# Designing a nanobody against DNA-directed RNA polymerase subunit H

The target, DNA-directed RNA polymerase subunit H: MHVLQPKHVKLKEDEAVKLLEKYNIIKEQLPRIKTSDPAIADLGIKKGDVIKILRKDEAGSEKEYFRVIV

The starting nanobody, numbered sequentially along the chain: QVQLAESGGGLVQAGGSLRLSCAASGRTFSRMDLGWFRQAPGKERDFVAGITAKGGTTYYADSVKGRFTITRDNYKNTLYLQMDSLKPEDTAVYYCKGIVFNFREGSLTTVWGQGTLVTVSS

Structure prediction before any mutation:
């Protein structure tokens, strides 16, 4: 595994709905990621899916980022 | 940027009560999931209580259920922890934690306060 490569996880449909409802957001407010992106090619994704990206900051804390597939 | 500041800690006799406050700077308080954590000397930081932004649902560690009450006041941008029937094992530095969604980054951002010391004497 290459150093600094973030982890990408496809959210289940119910998990995505719960995330959106919890923080009062809609999919159109999320930054976008294309289906052709090689970081997510193996995730069995479709348009409209929500992806969680786990990245560590310089202090070593993990931060969660969310994207919608277009 | 949001900052959190705790107050209300101090020395109290066992069986007594304290109310902790956590004041938020900035305008994101009403959208934050909030919680209290505590750290006793030589121990890891432990969850005490939490309250969600949407719905105001509360959660408590088993060790504090029935004794502690978490509330939030979105008008005053303040989170509270009412601590009743205090025990010496409740002695710790208490930290306020907030989680807010950042639309620009598409991320969840965690913020911690600096802590307030609670000492419960027997």

Every structure and outcome here comes from computational prediction, and none has been measured.

## 1. Is F103Y positive, negative or null for affinity?

Positive, most likely. Phe103, in the binder's CDR3 loop, rests against the target's Ile25 and Gln29. Tyrosine keeps the Ile25 contact and adds a hydrogen bond to the backbone of target Tyr23. That bond probably outweighs the loss of Gln29 and of binder Phe101's contact with target Leu30. This variant becomes the working design.

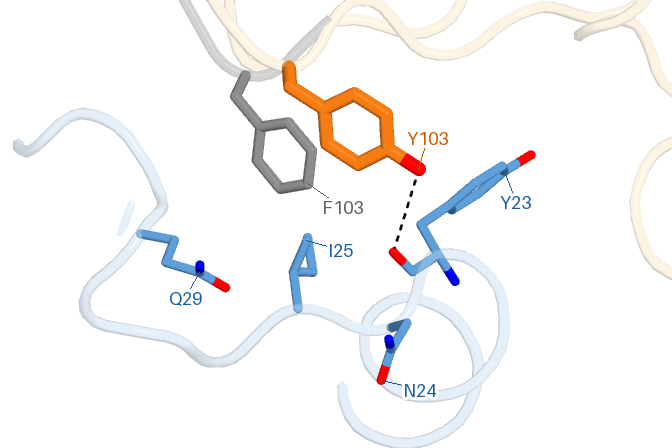
F103Y near target Tyr23, Ile25 and Gln29, with the old side chain gray, the new one orange and target residues blue. Throughout, dashed lines are the polar contacts of just the one model drawn; some don't hold up in repeat predictions, and the text doesn't count them.

## 2. What does T110N do to the interaction?

It is predicted to loosen it. Thr110 in CDR3 makes a backbone-to-backbone hydrogen bond with Glu62, on a target strand. With asparagine, no reliable binding pose emerges. Threonine's branched side chain favors an extended backbone, which may help the two chains pair, so it stays.

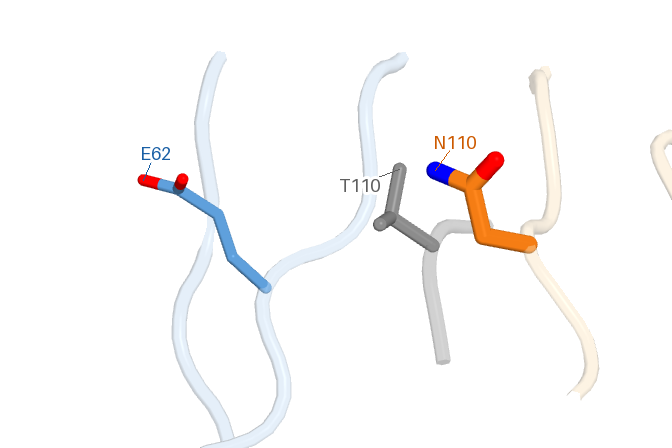
T110N beside target Glu62.

## 3. Will the target be bound less tightly after L108M?

Yes, much less tightly, by prediction. Leu108 in CDR3 sits against the target's Tyr23 and Phe66 while its backbone bonds to Glu64. Methionine is also hydrophobic and similar in size, yet the variant cannot be placed with confidence. The contacts don't explain so large a drop, and the change is discarded.

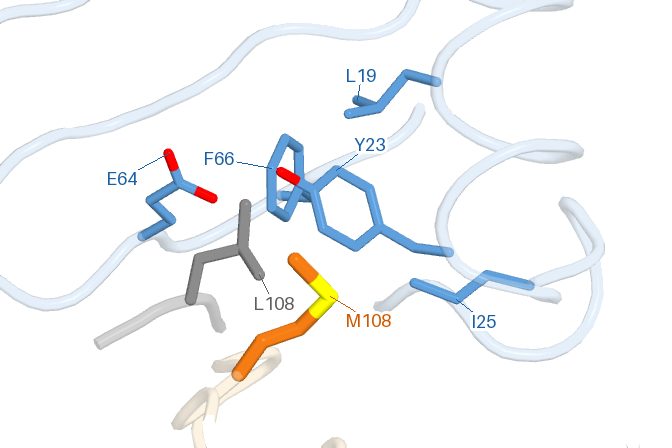
L108M among target Tyr23, Glu64 and Phe66.

## 4. Is binding lost with F101L and Y103F?

Yes, predicted binding declines sharply, and the pose becomes uncertain. In the working design, Phe101 in CDR3 lies against target Tyr23, Ile25 and Phe66, and Tyr103 bonds to the Tyr23 backbone. The pair removes an aromatic ring at one position and a hydroxyl at the other. This trial cannot divide the blame, and neither change is kept.

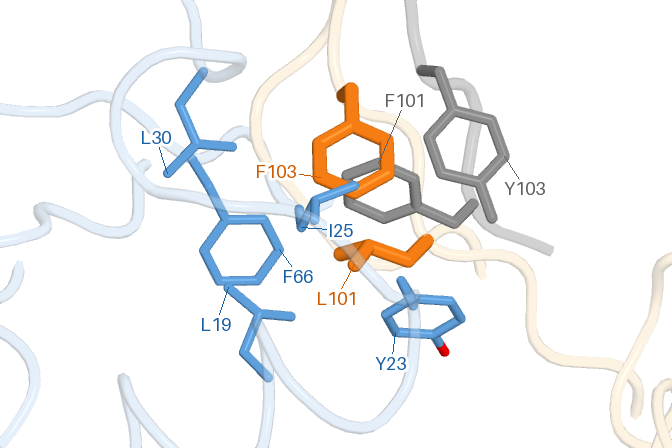
F101L and Y103F, laid onto the earlier design's pose, near target Tyr23, Ile25 and Phe66.

## 5. Is it true that D33N would impair recognition of the target?

True, recognition is expected to suffer badly. Asp33, in the binder's CDR1, forms a salt bridge with Lys22 on a target helix. Asparagine has almost the same shape but no charge, and it yields no dependable pose. That points to the negative charge as the important feature, and Asp33 stays.

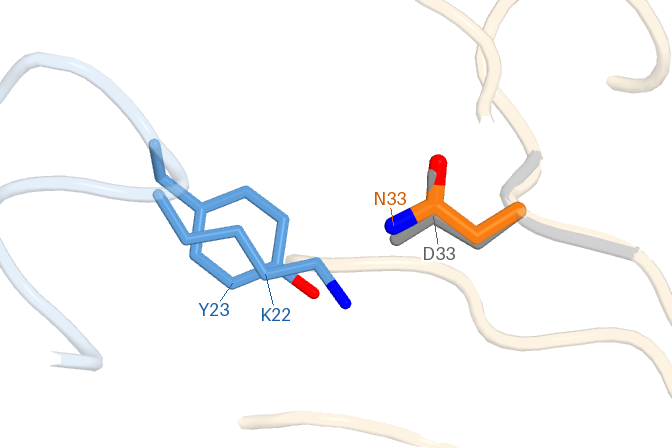
D33N, laid onto the earlier design's pose, near target Lys22 and Tyr23.

## 6. Weaker or stronger: the binder with L108R?

Much stronger, in the prediction. Arginine keeps leucine's contacts with target Tyr23 and Phe66 and the backbone bond to Glu64. It also lies along Glu64 and forms a salt bridge with it, while binder Tyr103 gains packing against Tyr23.

The likely advantage is that arginine does two jobs: its hydrocarbon stem covers the aromatic rings, and its positive tip meets the neighboring acid. L108R joins the working design.

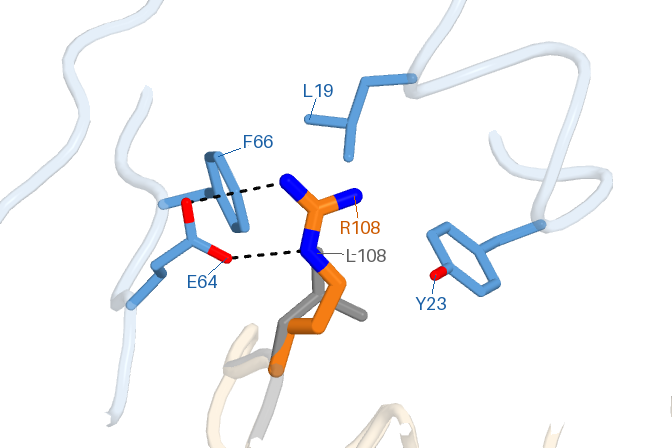
L108R among target Tyr23, Glu64 and Phe66.

## 7. How does R108W rate for affinity?

Strongly negative, most likely, with no trustworthy pose. Tryptophan might seem a natural partner for the target's Tyr23 and Phe66, but it cannot form arginine's salt bridge with Glu64. Its rigid double ring may also fit poorly where a slender chain lay. Arg108 remains.

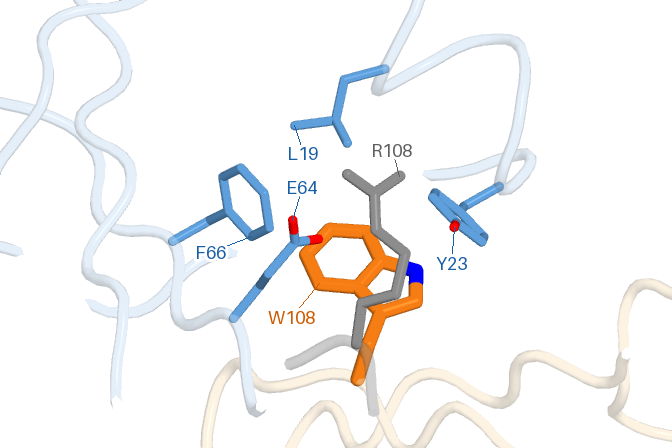
R108W beside target Tyr23, Glu64 and Phe66.

## 8. What do I99F and S107Y do to the interaction?

They loosen it considerably in the model. Both CDR3 positions keep their partners: 99 still only grazes target Tyr23, and 107 still lies against Lys63 and Tyr65.

The differences appear nearby. Binder Glu105 loses its salt bridge with target Lys63, which binder Thr109 now touches, and Arg108 trades packing on Tyr23 for a hydrogen bond. The two larger rings may disturb the loop without finding new partners, but neither can be singled out. Both are dropped.

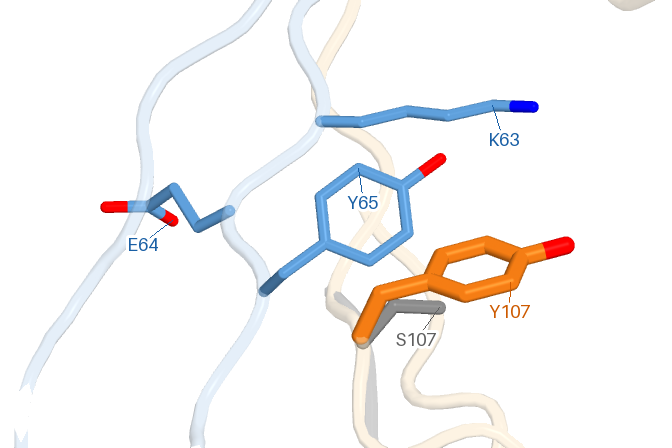
S107Y near target Lys63, Glu64 and Tyr65.

## 9. Will the target be bound less tightly after F101L alone?

Yes, the predicted hold is far weaker. Phenylalanine spans the target's Tyr23, Ile25 and Phe66, whereas leucine reaches only Tyr23 and Lys22. Binder Glu105 gains a contact with target Tyr65, evidently too little to compensate.

Being hydrophobic seems insufficient here, as leucine fails to cover the patch. This change could by itself account for the drop in trial 4, and Phe101 stays.

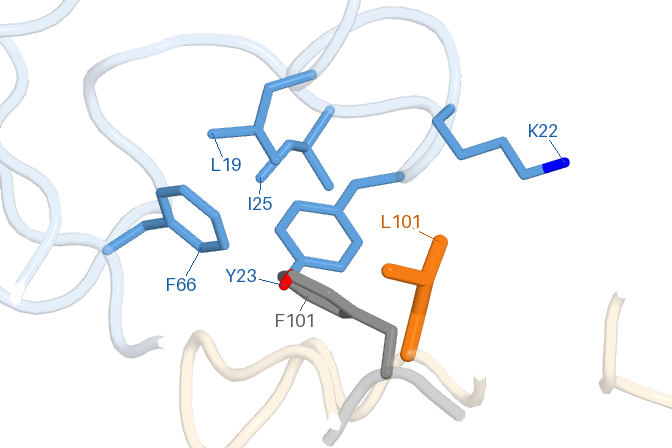
F101L near target Lys22, Tyr23, Ile25 and Phe66.

## 10. Is binding lost with D33F and R108S?

Yes, computed binding falls steeply. Both salt bridges go: Phe33 merely leans on target Lys22, and little Ser108 hardly reaches Tyr23, Glu64 or Phe66.

The nanobody shifts, and its CDR2 residues Ala53 and Lys54 make new contacts along target Lys22 to Asn24. Meanwhile, binder Phe101 leaves Phe66, Tyr103 stops packing on Tyr23, and Thr110 loses its backbone bond to Glu62. Removing both charged anchors plausibly lets the binder slide, so neither change is kept.

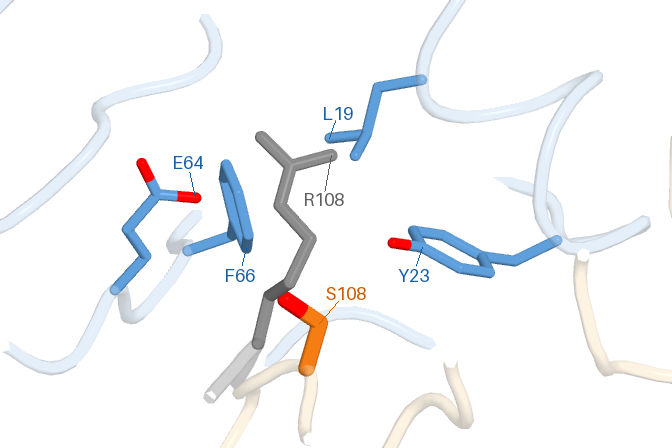
R108S near target Tyr23, Glu64 and Phe66.

## 11. Is it true that G106F and S107V would impair recognition?

Not true; recognition is predicted to improve. Gly106 in CDR3 offers only a backbone bond to target Phe66. Phenylalanine keeps that bond and spreads over Ile25, Gln29, Leu30 and Pro31, a largely nonpolar surface. Val107 touches target Lys63 and Tyr65, as serine did.

Binder Thr109 gains a hydrogen bond to Lys63, while Glu105 loses its salt bridge there and its backbone bond to target Arg67. The new ring is a plausible source of the gain, though valine's preference for strands could also help. Both changes enter the working design.

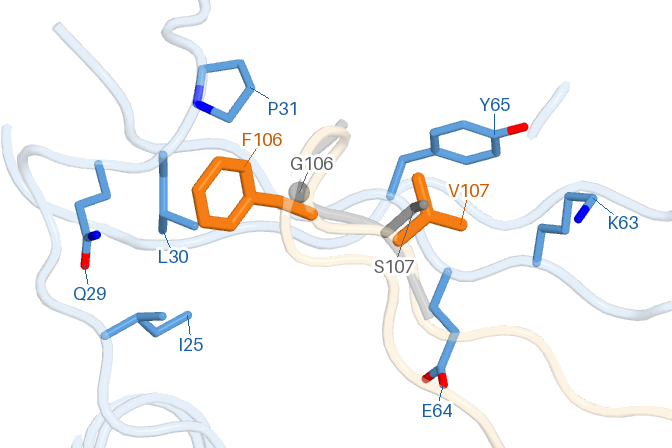
G106F and S107V near target Ile25, Gln29, Leu30, Pro31, Lys63 and Tyr65.

## 12. Weaker or stronger: the binder with F106Y?

Neither, as far as the prediction can tell. Tyrosine covers the same target residues, Ile25, Gln29, Leu30 and Pro31, and keeps the backbone bond to Phe66. Its hydroxyl finds no new partner, so the ring appears to do the work. The working design keeps Phe106.

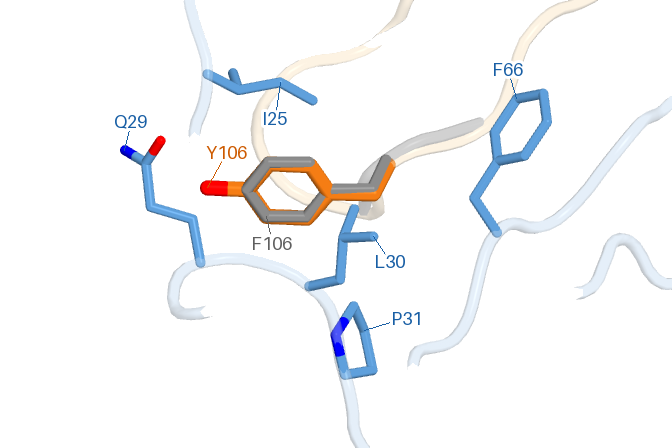
F106Y against target Ile25, Gln29, Leu30 and Pro31.

## 13. Is R108Y positive, negative or null for affinity?

Very negative, most likely. Tyrosine holds on to target Tyr23, Phe66 and the Glu64 backbone, and it adds a contact with Leu19 and a hydrogen bond to Tyr23. However, the Glu64 salt bridge is gone, as is binder Tyr103's bond to the Tyr23 backbone. As with tryptophan, a bulky ring seems a poor substitute for a flexible, charged chain. Arg108 stays.

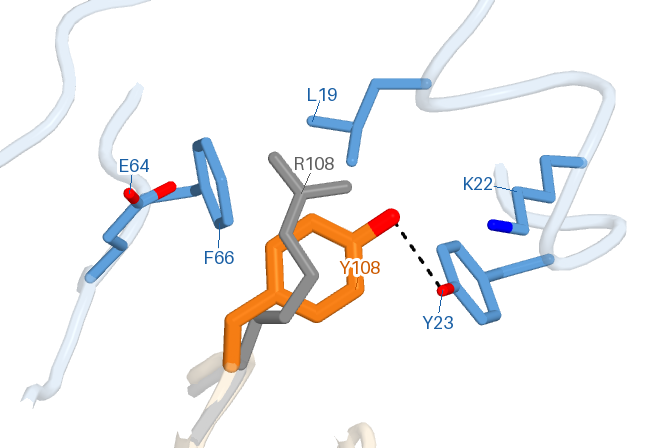
R108Y among target Leu19, Tyr23, Glu64 and Phe66.

## 14. What do F101Y and T109S do to the interaction?

They are expected to loosen it greatly. Ser109 preserves threonine's hydrogen bond to target Lys63, but Tyr101 keeps only Tyr23, losing Ile25 and Phe66. Binder Tyr103 loses its Ile25 contact and its bond to the Tyr23 backbone. Arg108 comes off Tyr23 and sits near the like charge of target Lys52, while Thr110 gains a backbone bond to Ser61.

A hydroxyl may be unwelcome in the hydrophobic patch around position 101, though this pair doesn't isolate it. Both changes are discarded.

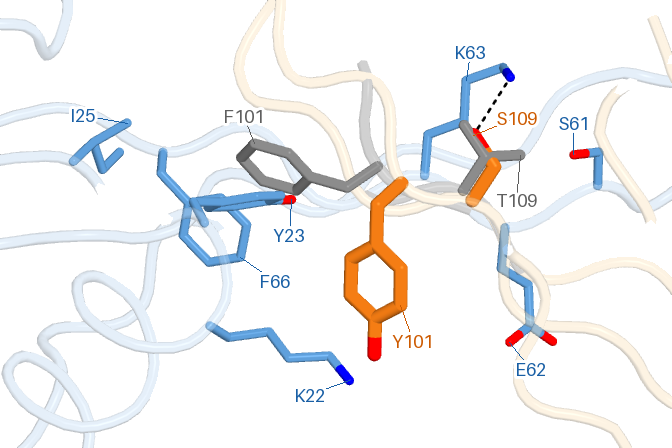
F101Y and T109S near target Tyr23, Ile25, Lys63 and Phe66.

## 15. Will the target be bound less tightly after F106L?

Yes, less tightly, according to the model. Leucine touches target Gln29 and Leu30 but misses Ile25 and Pro31. The backbone bond to Phe66 also goes, along with binder Tyr103's bond to the Tyr23 backbone. Given that tyrosine is tolerated, this surface seems to favor a broad, flat ring. Phe106 is retained.

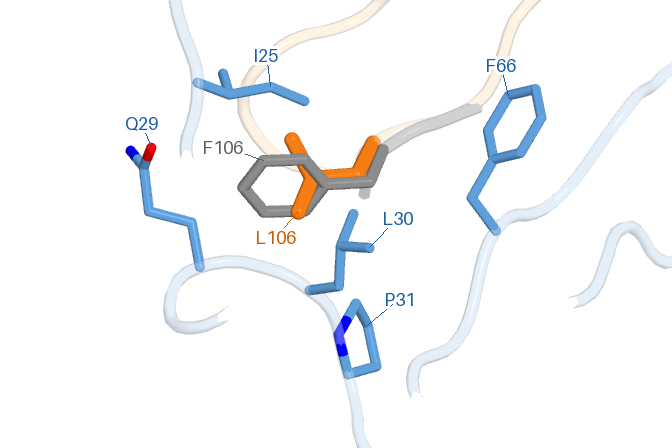
F106L near target Ile25, Gln29, Leu30 and Pro31.

## 16. Is binding lost with R108K and T109D?

Yes, modelled binding declines. Lys108 reproduces arginine's contacts, including the salt bridge with target Glu64. Asp109 replaces threonine's hydrogen bond to target Lys63 with packing and a salt bridge, and it also bonds to Ser61. These contacts don't explain the decline, and neither change can be blamed alone. Arg108 and Thr109 stay.

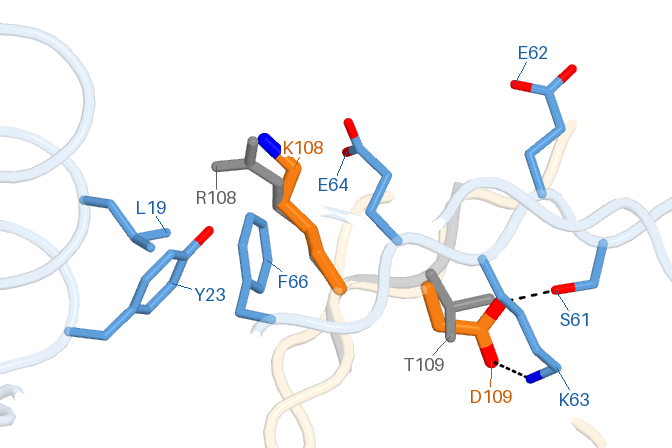
R108K and T109D near target Tyr23, Ser61, Lys63, Glu64 and Phe66.

## 17. Is it true that D33L and F106S would impair recognition?

True, predicted recognition is severely impaired. Leu33 gives up the salt bridge to target Lys22 and finds no lasting contact. Ser106 keeps the backbone bond to Phe66 but, of the surface phenylalanine covered, touches only Pro31. Binder Arg108 swaps packing on Tyr23 for a hydrogen bond and lies near the positive Lys22. Earlier single changes suggest that both positions contribute, and the pair is dropped.

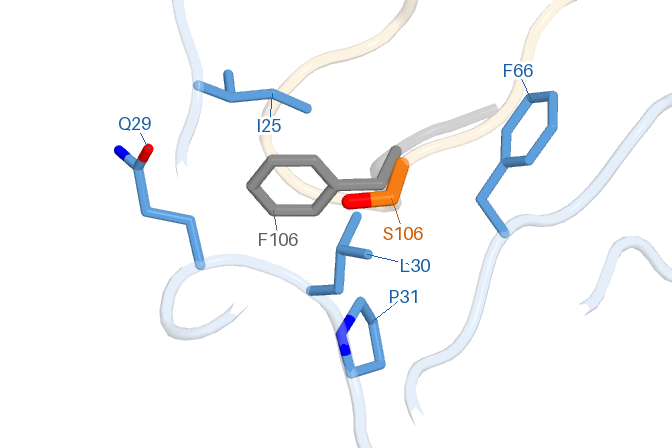
F106S near target Ile25, Gln29, Leu30 and Pro31.

## What this target wants from a binder

The best design is the one from trial 11, carrying F103Y, G106F, S107V and L108R. It has a confidently modelled interface and is predicted to bind far better than the starting nanobody.

Its sequence: QVQLAESGGGLVQAGGSLRLSCAASGRTFSRMDLGWFRQAPGKERDFVAGITAKGGTTYYADSVKGRFTITRDNYKNTLYLQMDSLKPEDTAVYYCKGIVFNYREFVRTTVWGQGTLVTVSS

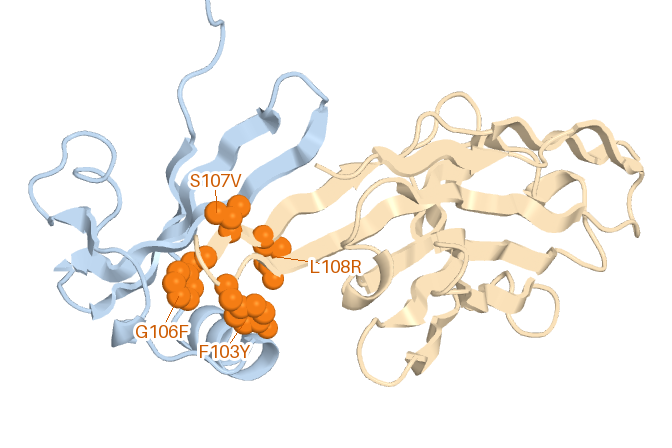
The final complex, with the target pale blue, the binder pale orange and side chains that differ from the start as orange spheres.

The predictions favor three aromatic residues in CDR3. Phenylalanine at 101 spans target Tyr23, Ile25 and Phe66. Tyrosine at 103 packs beside it and bonds to the Tyr23 backbone. Either phenylalanine or tyrosine at 106 covers Ile25 and Gln29 to Pro31.

They also favor two charged anchors: Asp33 opposite target Lys22, and Arg108, which pairs with Glu64 while lying across Tyr23 and Phe66. The backbones of binder residues 106, 108 and 110 bond to target Phe66, Glu64 and Glu62, with threonine preferred to asparagine at 110. Val107 and Thr109 both meet target Lys63, though neither position is tested alone.

The predictions argue against removing the charge at 33, shrinking the rings at 101 or 106 to leucine, and putting methionine or a bulky aromatic at 108.